The target is the bacterial flagellin modification protein PseA: MKYCKKCVMPDTRPGITFDSDGVCMPCKNHERKQKVDYEARFEEFKKLCDKYRGCNGDSWDCAIAVSGGKDSHFQTYMMKEVMGMNPILFSVEDNFSMTEAGRHNLRNISEAFGCHLITLKPDLRTQKALMRKTFEKYGKPTWFIDRLIYTYPIHMALKFNTPLLVYGENVSYEYGGGDSEETYSAREILSNGVASDIPLEELIDENLSKKDLELTIAPPPLLLVS

The starting design is a 91-residue minibinder: SSPTDKLTPADRAAIMDLFFDTRDEEAAENGEDATAVKLLDISAGDLDENGEVRPVTVSLDVEARIVYLAFIYVKEDGKWVLDEIIEAPAN

Modelled complex:
């Protein structure tokens, strides 16, 4: 009796065959499918970048929402060096969770790739008031920051007329004129996730005004007009 | 004991006060760049043998160090009142 070196599947199972390296065909087929899926996603992303590269002349043609995590360096490398785009970087500096390592990583990304970084540091009193209220009412003390990391970059991308905005590891992107997986994913996070809509009237009080919440409001799903 | 999702409004307020004070103390001591504090876990502990003391335990991540705190509530005139916040035994 032989076993697959990868999944430990025995060779006595009906319909199971092994290659010359002792790997079962289901594992071999999975490896091939993963490689094809990566190549297809890379080509799809390249086409998206080709659509917008140089769309603003010598100015920025895309934006990247960076968190100071390890993936932010790769995203910036991918956009700037691999895709030949001219990105501007946007980050949110949480008054509570941002570490020295995170700040260091953001500085390194900006310096390594020669990209402007614009950081939103929320007003501490406003963040405290929102953490208290959303914990009390909804059990969600981090709602404000969880919201801002998605909505603030959209506001900034609109202000800078950058039609392509990158989030996270996935490179499908939010833009008002297209239906993409990343466009859908960003709207789904804002609609159904931990950062879902809370009506402003439930949050506004003597300590919290509409201006304090303005950046948490996702812009309308209207097409950008350049 | 109470389930963790049964925190009273007073519990929630006290947890937020501790969380904010912890961040502000770190900033005062170590500067704004060394202020990472995350709220990790919250649970209600068992009553004491007389049913007069109820702890609420909170764990915080303070610059990658885990701190365990206990909110000690005592029963006064039929109501739970926060008596003290102490550092619980750490792992």
């Amino acid at each position: 009796m032989k076993y697959c070196k990868k999944c430990v599947m025995p060779d006595t199972r009906p319909g199971i065959t092994f290659d010359s390296d002792g790997v079962c065909m289901p594992c071999k087929n999975h490896e091939r499918k993963q490689k094809v899926d990566y190549e297809a996603r890379f080509e799809e992303f390249k086409k998206l970048c080709d659509k917008y590269r140089g769309c603003n002349g010598d100015s920025w043609d895309c934006a990247i929402a960076v968190s100071g995590g390890k993936d932010s360096h790769f995203q910036t490398y991918m956009m700037k060096e691999v895709m030949g785009m001219n990105p501007i970087l946007f980050s949110v500096e949480d008054n509570f969770s941002m570490t020295e390592a995170g700040r260091h990583n953001l500085r390194n990304i900006s310096e390594a790739f020669g990209c402007h970084l614009i950081t939103l540091k929320p007003d501490l009193r406003t963040q405290k008031a929102l953490m208290r209220k959303t914990f009390e009412k909804y059990g969600k003390p981090t709602w404000f920051i969880d919201r801002l990391i998605y909505t603030y970059p959209i506001h900034m991308a609109l202000k800078f007329n950058t039609p392509l905005l990158v989030y996270g590891e996935n490179v499908s992107y939010e833009y008002g004129g297209g239906d993409s997986e990343e466009t859908y994913s960003a709207r789904e996070i804002l609609s159904n996730g931990v950062a879902s809509d809370i009506p402003l009237e439930e949050l506004i009080d003597e300590n919290l005004s509409k201006k304090d919440l303005e950046l948490t409001i996702a812009p309308p799903p209207l097409l950008l007009v350049s | 004991s109470s389930p963790t999702d049964k925190l009273t409004p007073a519990d929630r307020a006290a947890i937020m006060d501790l969380f904010f004070d912890t961040r502000d103390e770190e900033a005062a001591e170590n500067g704004e760049d060394a202020t990472a504090v995350k709220l990790l876990d919250i649970s209600a502990g068992d009553l004491d043998e007389n049913g007069e003391v109820r702890p609420v335990t909170v764990s915080l991540d303070v610059e990658a160090r885990i701190v365990y705190l206990a909110f000690i509530y005592v029963k006064e005139d039929g109501k739970w009142v926060l008596d003290e916040i102490i550092e619980a035994p750490a792992n």

The site joins a target loop around Phe96 to a helix bearing Lys128, Met131, Arg132 and Phe135. The binder meets it with its first helix, first strand and nearby loops. Below, residues numbered above 91 are the target's and the rest are the binder's. All structures are computed, and each swap's effect is inferred from those predictions rather than measured.

With Pro9Ser, Pro55Arg and Ile85Val applied to the starting design, predicted binding is enhanced. Ser9, on the first helix, grazes target Glu136, where proline had no lasting contact. Strand positions 55 and 85 stay off the interface. These contacts hardly explain the gain, but all three swaps carry forward as the running best.

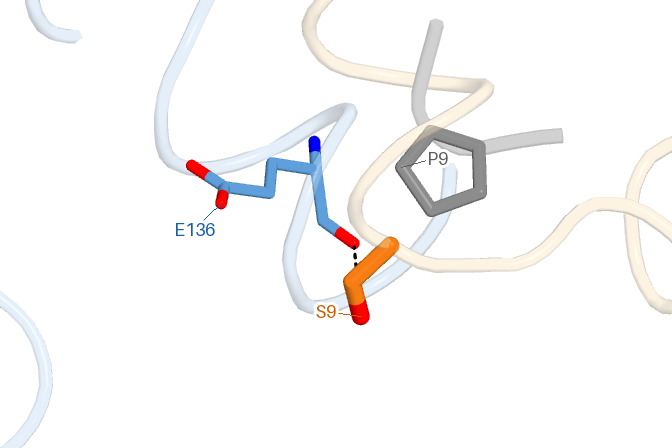
Pro9Ser beside Glu136, with the old side chain gray, the new one orange and target residues blue. The close-ups each come from a single predicted structure, whose polar contacts are dashed; the text counts only contacts that most of the models share.

What Met16Asn, Asp17Tyr and Val37Tyr produce is far weaker predicted binding, with no reliable placement on the target. Met16 lay against target Met131, Arg132, Phe135 and Pro141, Asp17 formed a salt bridge with Arg132, and Val37 shared a backbone hydrogen bond with Phe96. Lost hydrophobic surface, lost charge or added bulk could each be responsible.

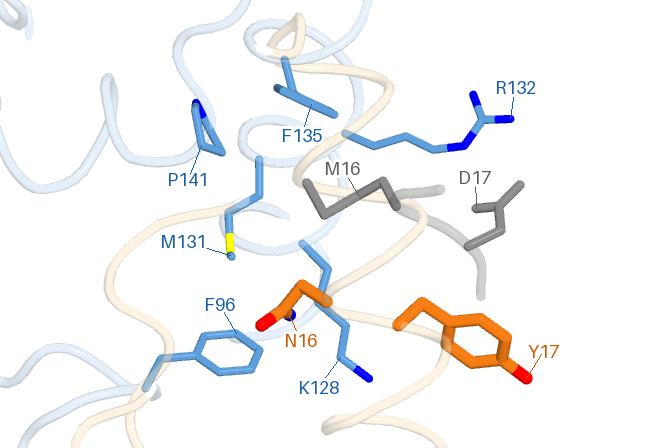
Met16Asn and Asp17Tyr overlaid on the earlier pose, near target Met131, Arg132 and Phe135.

If Arg23Tyr with Leu47Ile is tested, it should come out ahead of the running best. Arg23 touched the target in the starting design but has no stable contact in the running best. Tyr23 rests against target Phe96, plausibly a favorable pairing of aromatic rings. Loop position 47 makes no contact either way, though its contribution is not isolated. Both swaps are kept.

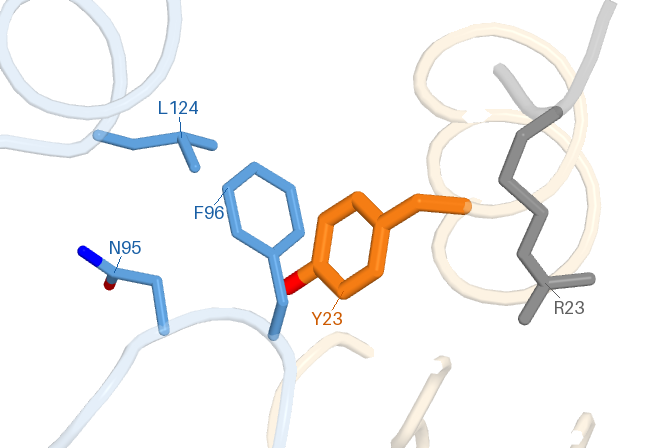
Arg23Tyr near target Asn95, Phe96 and Leu124, with the old binder overlaid on the new pose.

With the loop swaps Ala34Thr and Thr35Arg applied, binding is expected to be greatly reduced. Position 34 trades a faint contact with target Glu100 for one with Arg103. Thr35 brushed Asn95, Phe96 and Met98, whereas Arg35 brushes only Phe96. Binder Asp33 gains a salt bridge with Arg103 but also approaches Glu93, so repulsion may be part of the cost.

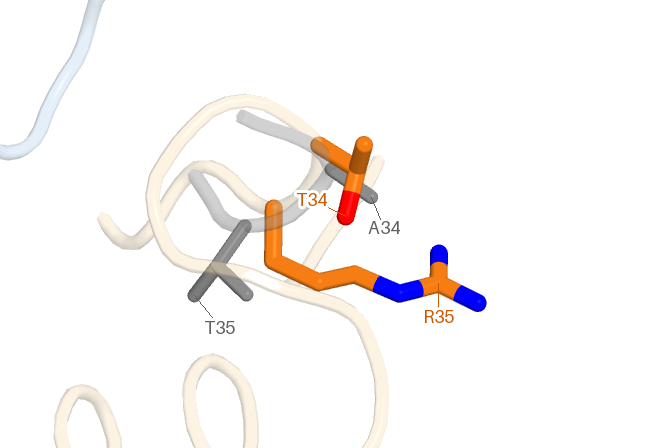
Ala34Thr and Thr35Arg, with no target residue near enough to be drawn.

What Thr4Ile and Ala64Ser produce is tighter modelled binding. Thr4, in the N-terminal loop, only skimmed target Phe135, while Ile4 packs against both Phe135 and Gly139. A larger nonpolar side chain probably covers this patch better, although an indirect effect of loop residue Ser64, off the interface, cannot be excluded. This design becomes the running best.

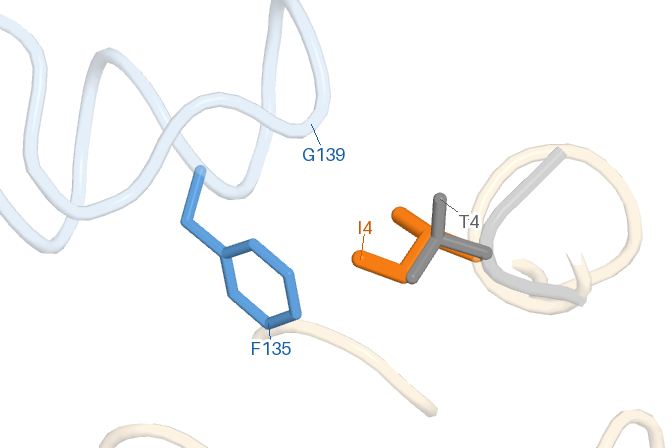
Thr4Ile beside target Phe135 and Gly139.

If Ser1Gly with Tyr23Arg is tested, it should fall far behind the running best. Position 1 contacts nothing on the target. Tyr23 by now hydrogen-bonds to the backbone of target Asn95 and lies against Phe96 and Leu124. Arginine keeps these contacts but brings its positive charge near Lys121, a possible penalty.

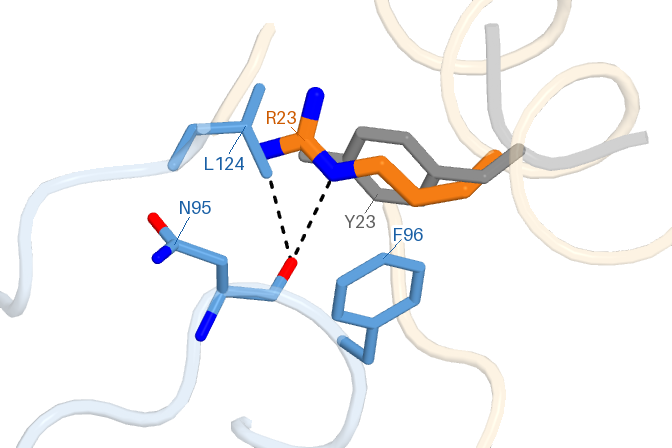
Tyr23Arg among target Asn95, Phe96 and Leu124.

With Arg12Val and Tyr23Phe applied, predicted binding drops sharply. Val12 still touches target Phe135 and Glu136 but cannot make arginine's hydrogen bonds to their backbone. Phe23 keeps Phe96 while losing Leu124 and, lacking a hydroxyl, the bond to Asn95. New contacts from binder Leu7 and Ser9 do not compensate, which suggests that bonds to the target backbone matter at one or both helix positions.

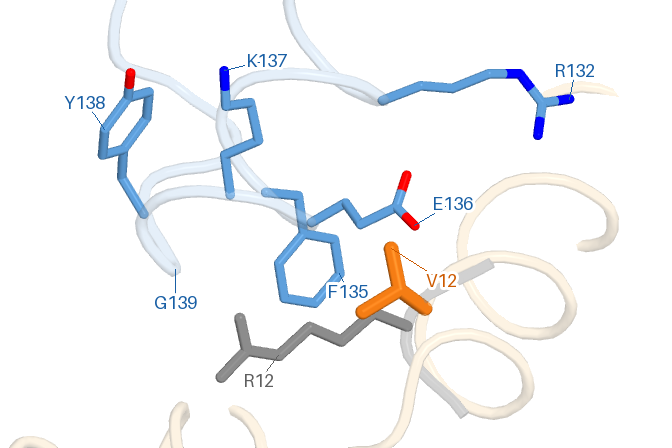
Arg12Val beside target Arg132 and Phe135 through Gly139.

What Tyr23Arg and Val37Tyr produce is much weaker computed binding. Arg23 holds Asn95 and Phe96 but not Leu124, and strand position 37 loses its backbone hydrogen bond to Phe96. The binder shifts, gaining contacts with target Glu136 and Arg132 while Ile4 leaves Gly139, Phe19 leaves Met131 and Arg12 loses its bond to Phe135. Tyrosine may be too bulky for the strand to sit flush.

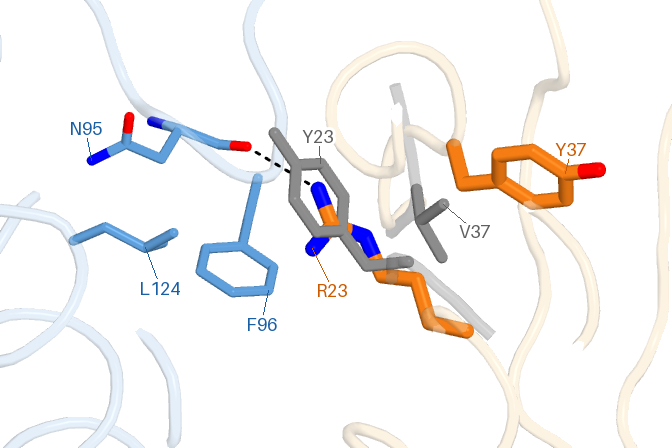
Tyr23Arg and Val37Tyr near target Asn95, Phe96 and Leu124.

A design with Arg12Tyr and Asp33Lys, if tested, should trail the running best by a wide margin. No dependable pose emerges, so only the old contacts offer clues. Tyrosine probably cannot reproduce Arg12's bonds to the target backbone, and lysine puts a positive charge where Asp33 made a backbone hydrogen bond with target Arg103.

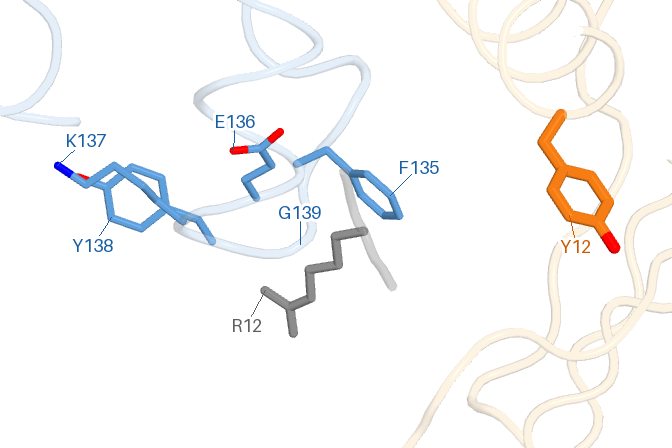
Arg12Tyr overlaid on the earlier pose, beside target Phe135 through Gly139.

With Tyr23Arg and Ala36Asp applied, binding is predicted to be much reduced. Arg23 retains tyrosine's contacts, and Asp36 sits on target Thr99 as alanine did. The surrounding loop changes, however: Asp33 loses its bond to Arg103, Ala34 meets Asn95, and Glu32 pairs with Arg103 while nearing the like-charged Glu100. Either that rearrangement or the loss of the aromatic ring could be responsible.

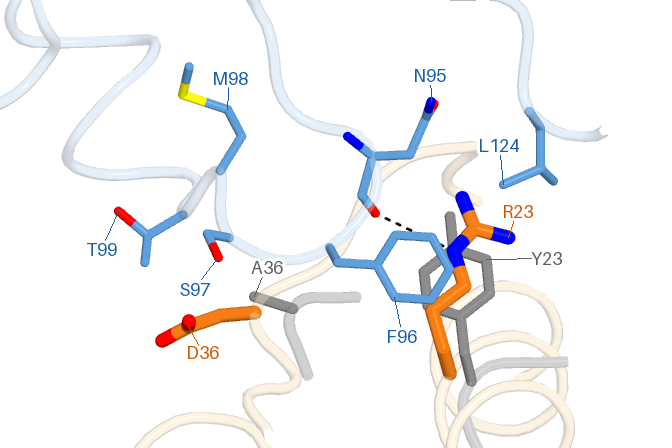
Tyr23Arg and Ala36Asp with target Asn95 through Thr99 and Leu124.

What Arg12Phe and Ala34Asn produce is far weaker predicted binding, and the binder's placement becomes uncertain. Phenylalanine's side chain has no donor to offer the backbone of target Phe135 and Glu136. Ala34 only grazed Glu100, so position 12 is the likelier cause, though the loop may also need a small residue.

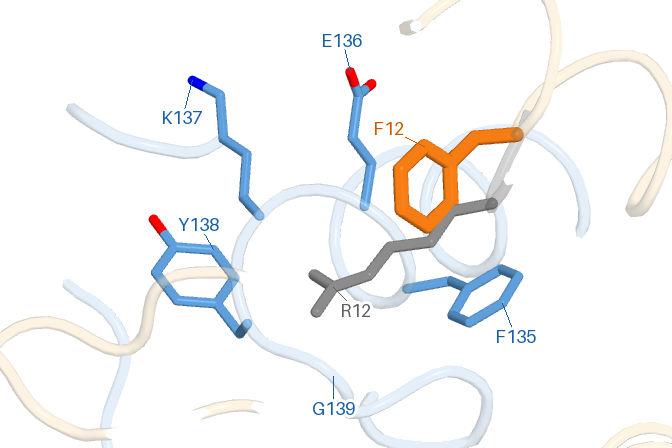
Arg12Phe beside target Phe135 through Gly139.

If Asp33Asn, Thr35Asn and Val56Thr are tested together, they should come out far behind the running best. Asn33 leans on target Glu100 in place of the bond to Arg103, Asn35 lightly touches Phe96 and Ser97, and strand position 56 stays off the interface. Aspartate's charge may help hold the loop near Arg103, but this design cannot separate the three effects.

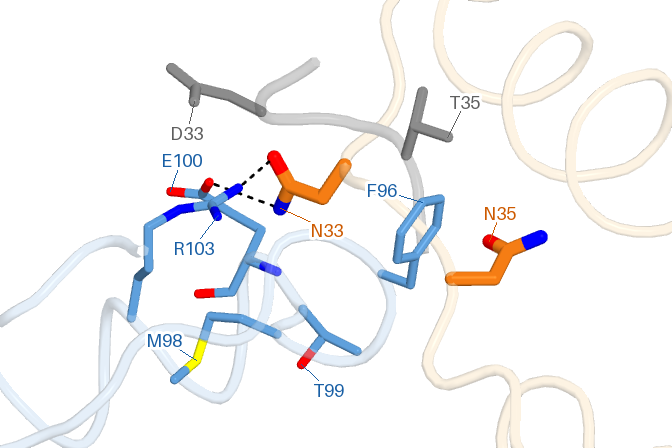
Asp33Asn and Thr35Asn near target Phe96, Glu100 and Arg103.

With Arg12Asp and Phe20Val applied, modelled binding is severely reduced, leaving no trustworthy pose. Phe20 spanned both halves of the site, touching target Phe96, Lys128, Met131 and Arg132, and valine is probably too short to do so. Asp12 removes arginine's hydrogen-bond donors and would place a negative charge near Glu136.

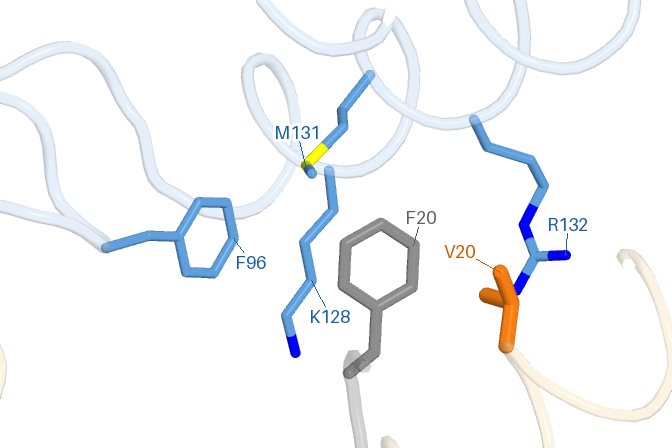
Phe20Val overlaid on the earlier pose, among target Phe96, Lys128, Met131 and Arg132.

What Ala36Gln and Lys38Thr produce is essentially unaltered predicted binding. Gln36 keeps target Thr99 and adds Ser97, while Thr38 trades lysine's packing against Ser97 for glancing contact with it and Phe96. The changes may offset each other, or these positions may simply be tolerant. Neither swap is kept.

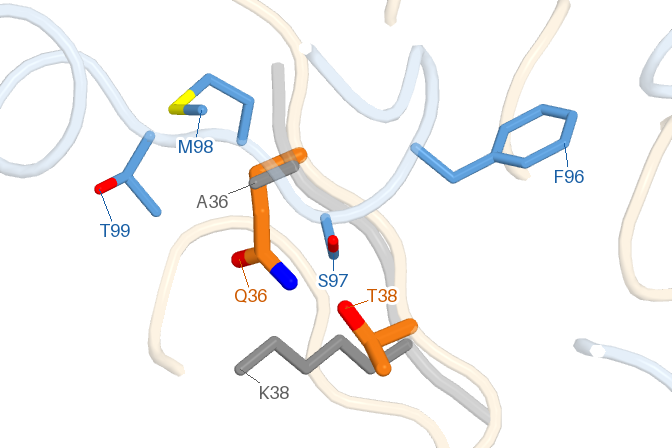
Ala36Gln and Lys38Thr along target Phe96 through Thr99.

If Ile15Trp with Ala34Arg is tested, it should land far behind the running best. Ile15 fitted against target Phe135, which the larger tryptophan scarcely touches. Arg34 leaves Glu100 and hydrogen-bonds to the Asn95 backbone, but comes near Lys121, and Asp33 loses its bond to Arg103. Poor fit and charge repulsion are both plausible causes.

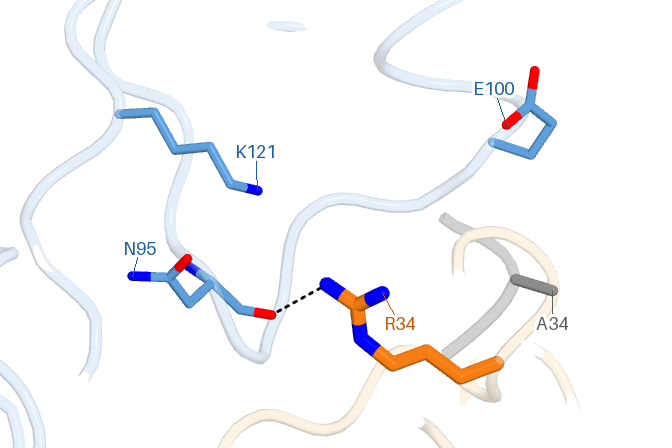
Ala34Arg near target Asn95, Glu100 and Lys121.

With Arg12Val and Tyr23Ala applied, binding is expected to fall steeply, and no convincing pose remains. The swaps remove the side chains that bonded to the target backbone at Phe135, Glu136 and Asn95. Val12 with Phe23 still had a defined pose, which suggests that a ring against Phe96 helps seat the binder.

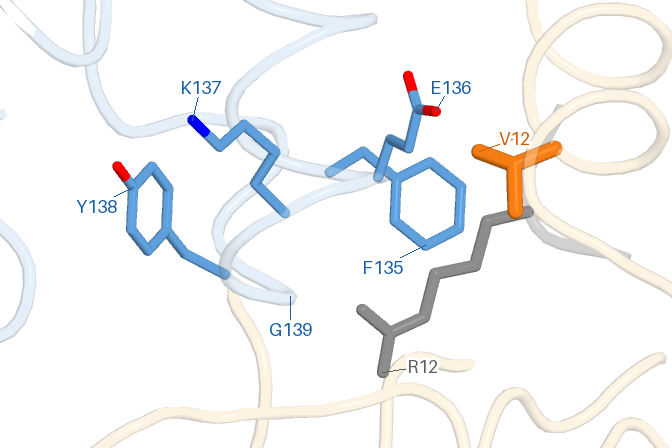
Arg12Val beside target Phe135 through Gly139.

The best design overall carries Thr4Ile, Pro9Ser, Arg23Tyr, Leu47Ile, Pro55Arg, Ala64Ser and Ile85Val, and is predicted to bind far better than the start, with a confidently modelled interface: SSPIDKLTSADRAAIMDLFFDTYDEEAAENGEDATAVKLLDISAGDIDENGEVRRVTVSLDVESRIVYLAFIYVKEDGKWVLDEVIEAPAN

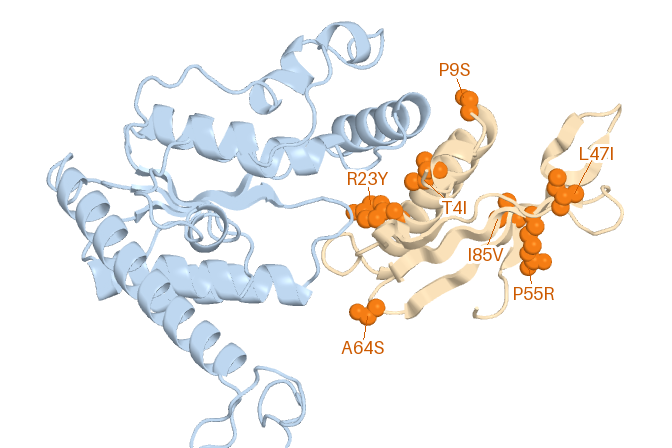
The final complex, with the target pale blue, the binder pale orange and side chains that differ from the start as orange spheres.

The predictions favor a hydrophobic binder face over target Phe96, Met131 and Phe135. Ile15, Met16, Phe19 and Phe20 supply its center, while the aliphatic Ile4, Leu39 and Ile42 cover Phe135, Gly139 and Pro141. Hydrogen-bond donors flank this face: Arg12 reaches the backbone of Phe135 and Glu136, and Tyr23 reaches that of Asn95 while laying its ring on Phe96. The acidic Asp17 and Asp24 pair with target Arg132 and Lys128. Beyond the helix, the models favor a compact Val37 bonding through its backbone to Phe96, Asp33 near Arg103, and small residues at 34 and 35. Positions 36 and 38 appear to accept neutral polar side chains.

The same predictions argue against replacing Arg12 or Tyr23, shortening Met16 or Phe20, adding bulk at 15 or 37, and placing like charges near target Lys121, Arg103, Glu93 or Glu100. Every design combines swaps, so these preferences are inferences, firmest where a position recurs with different partners, as 12, 23 and 34 do.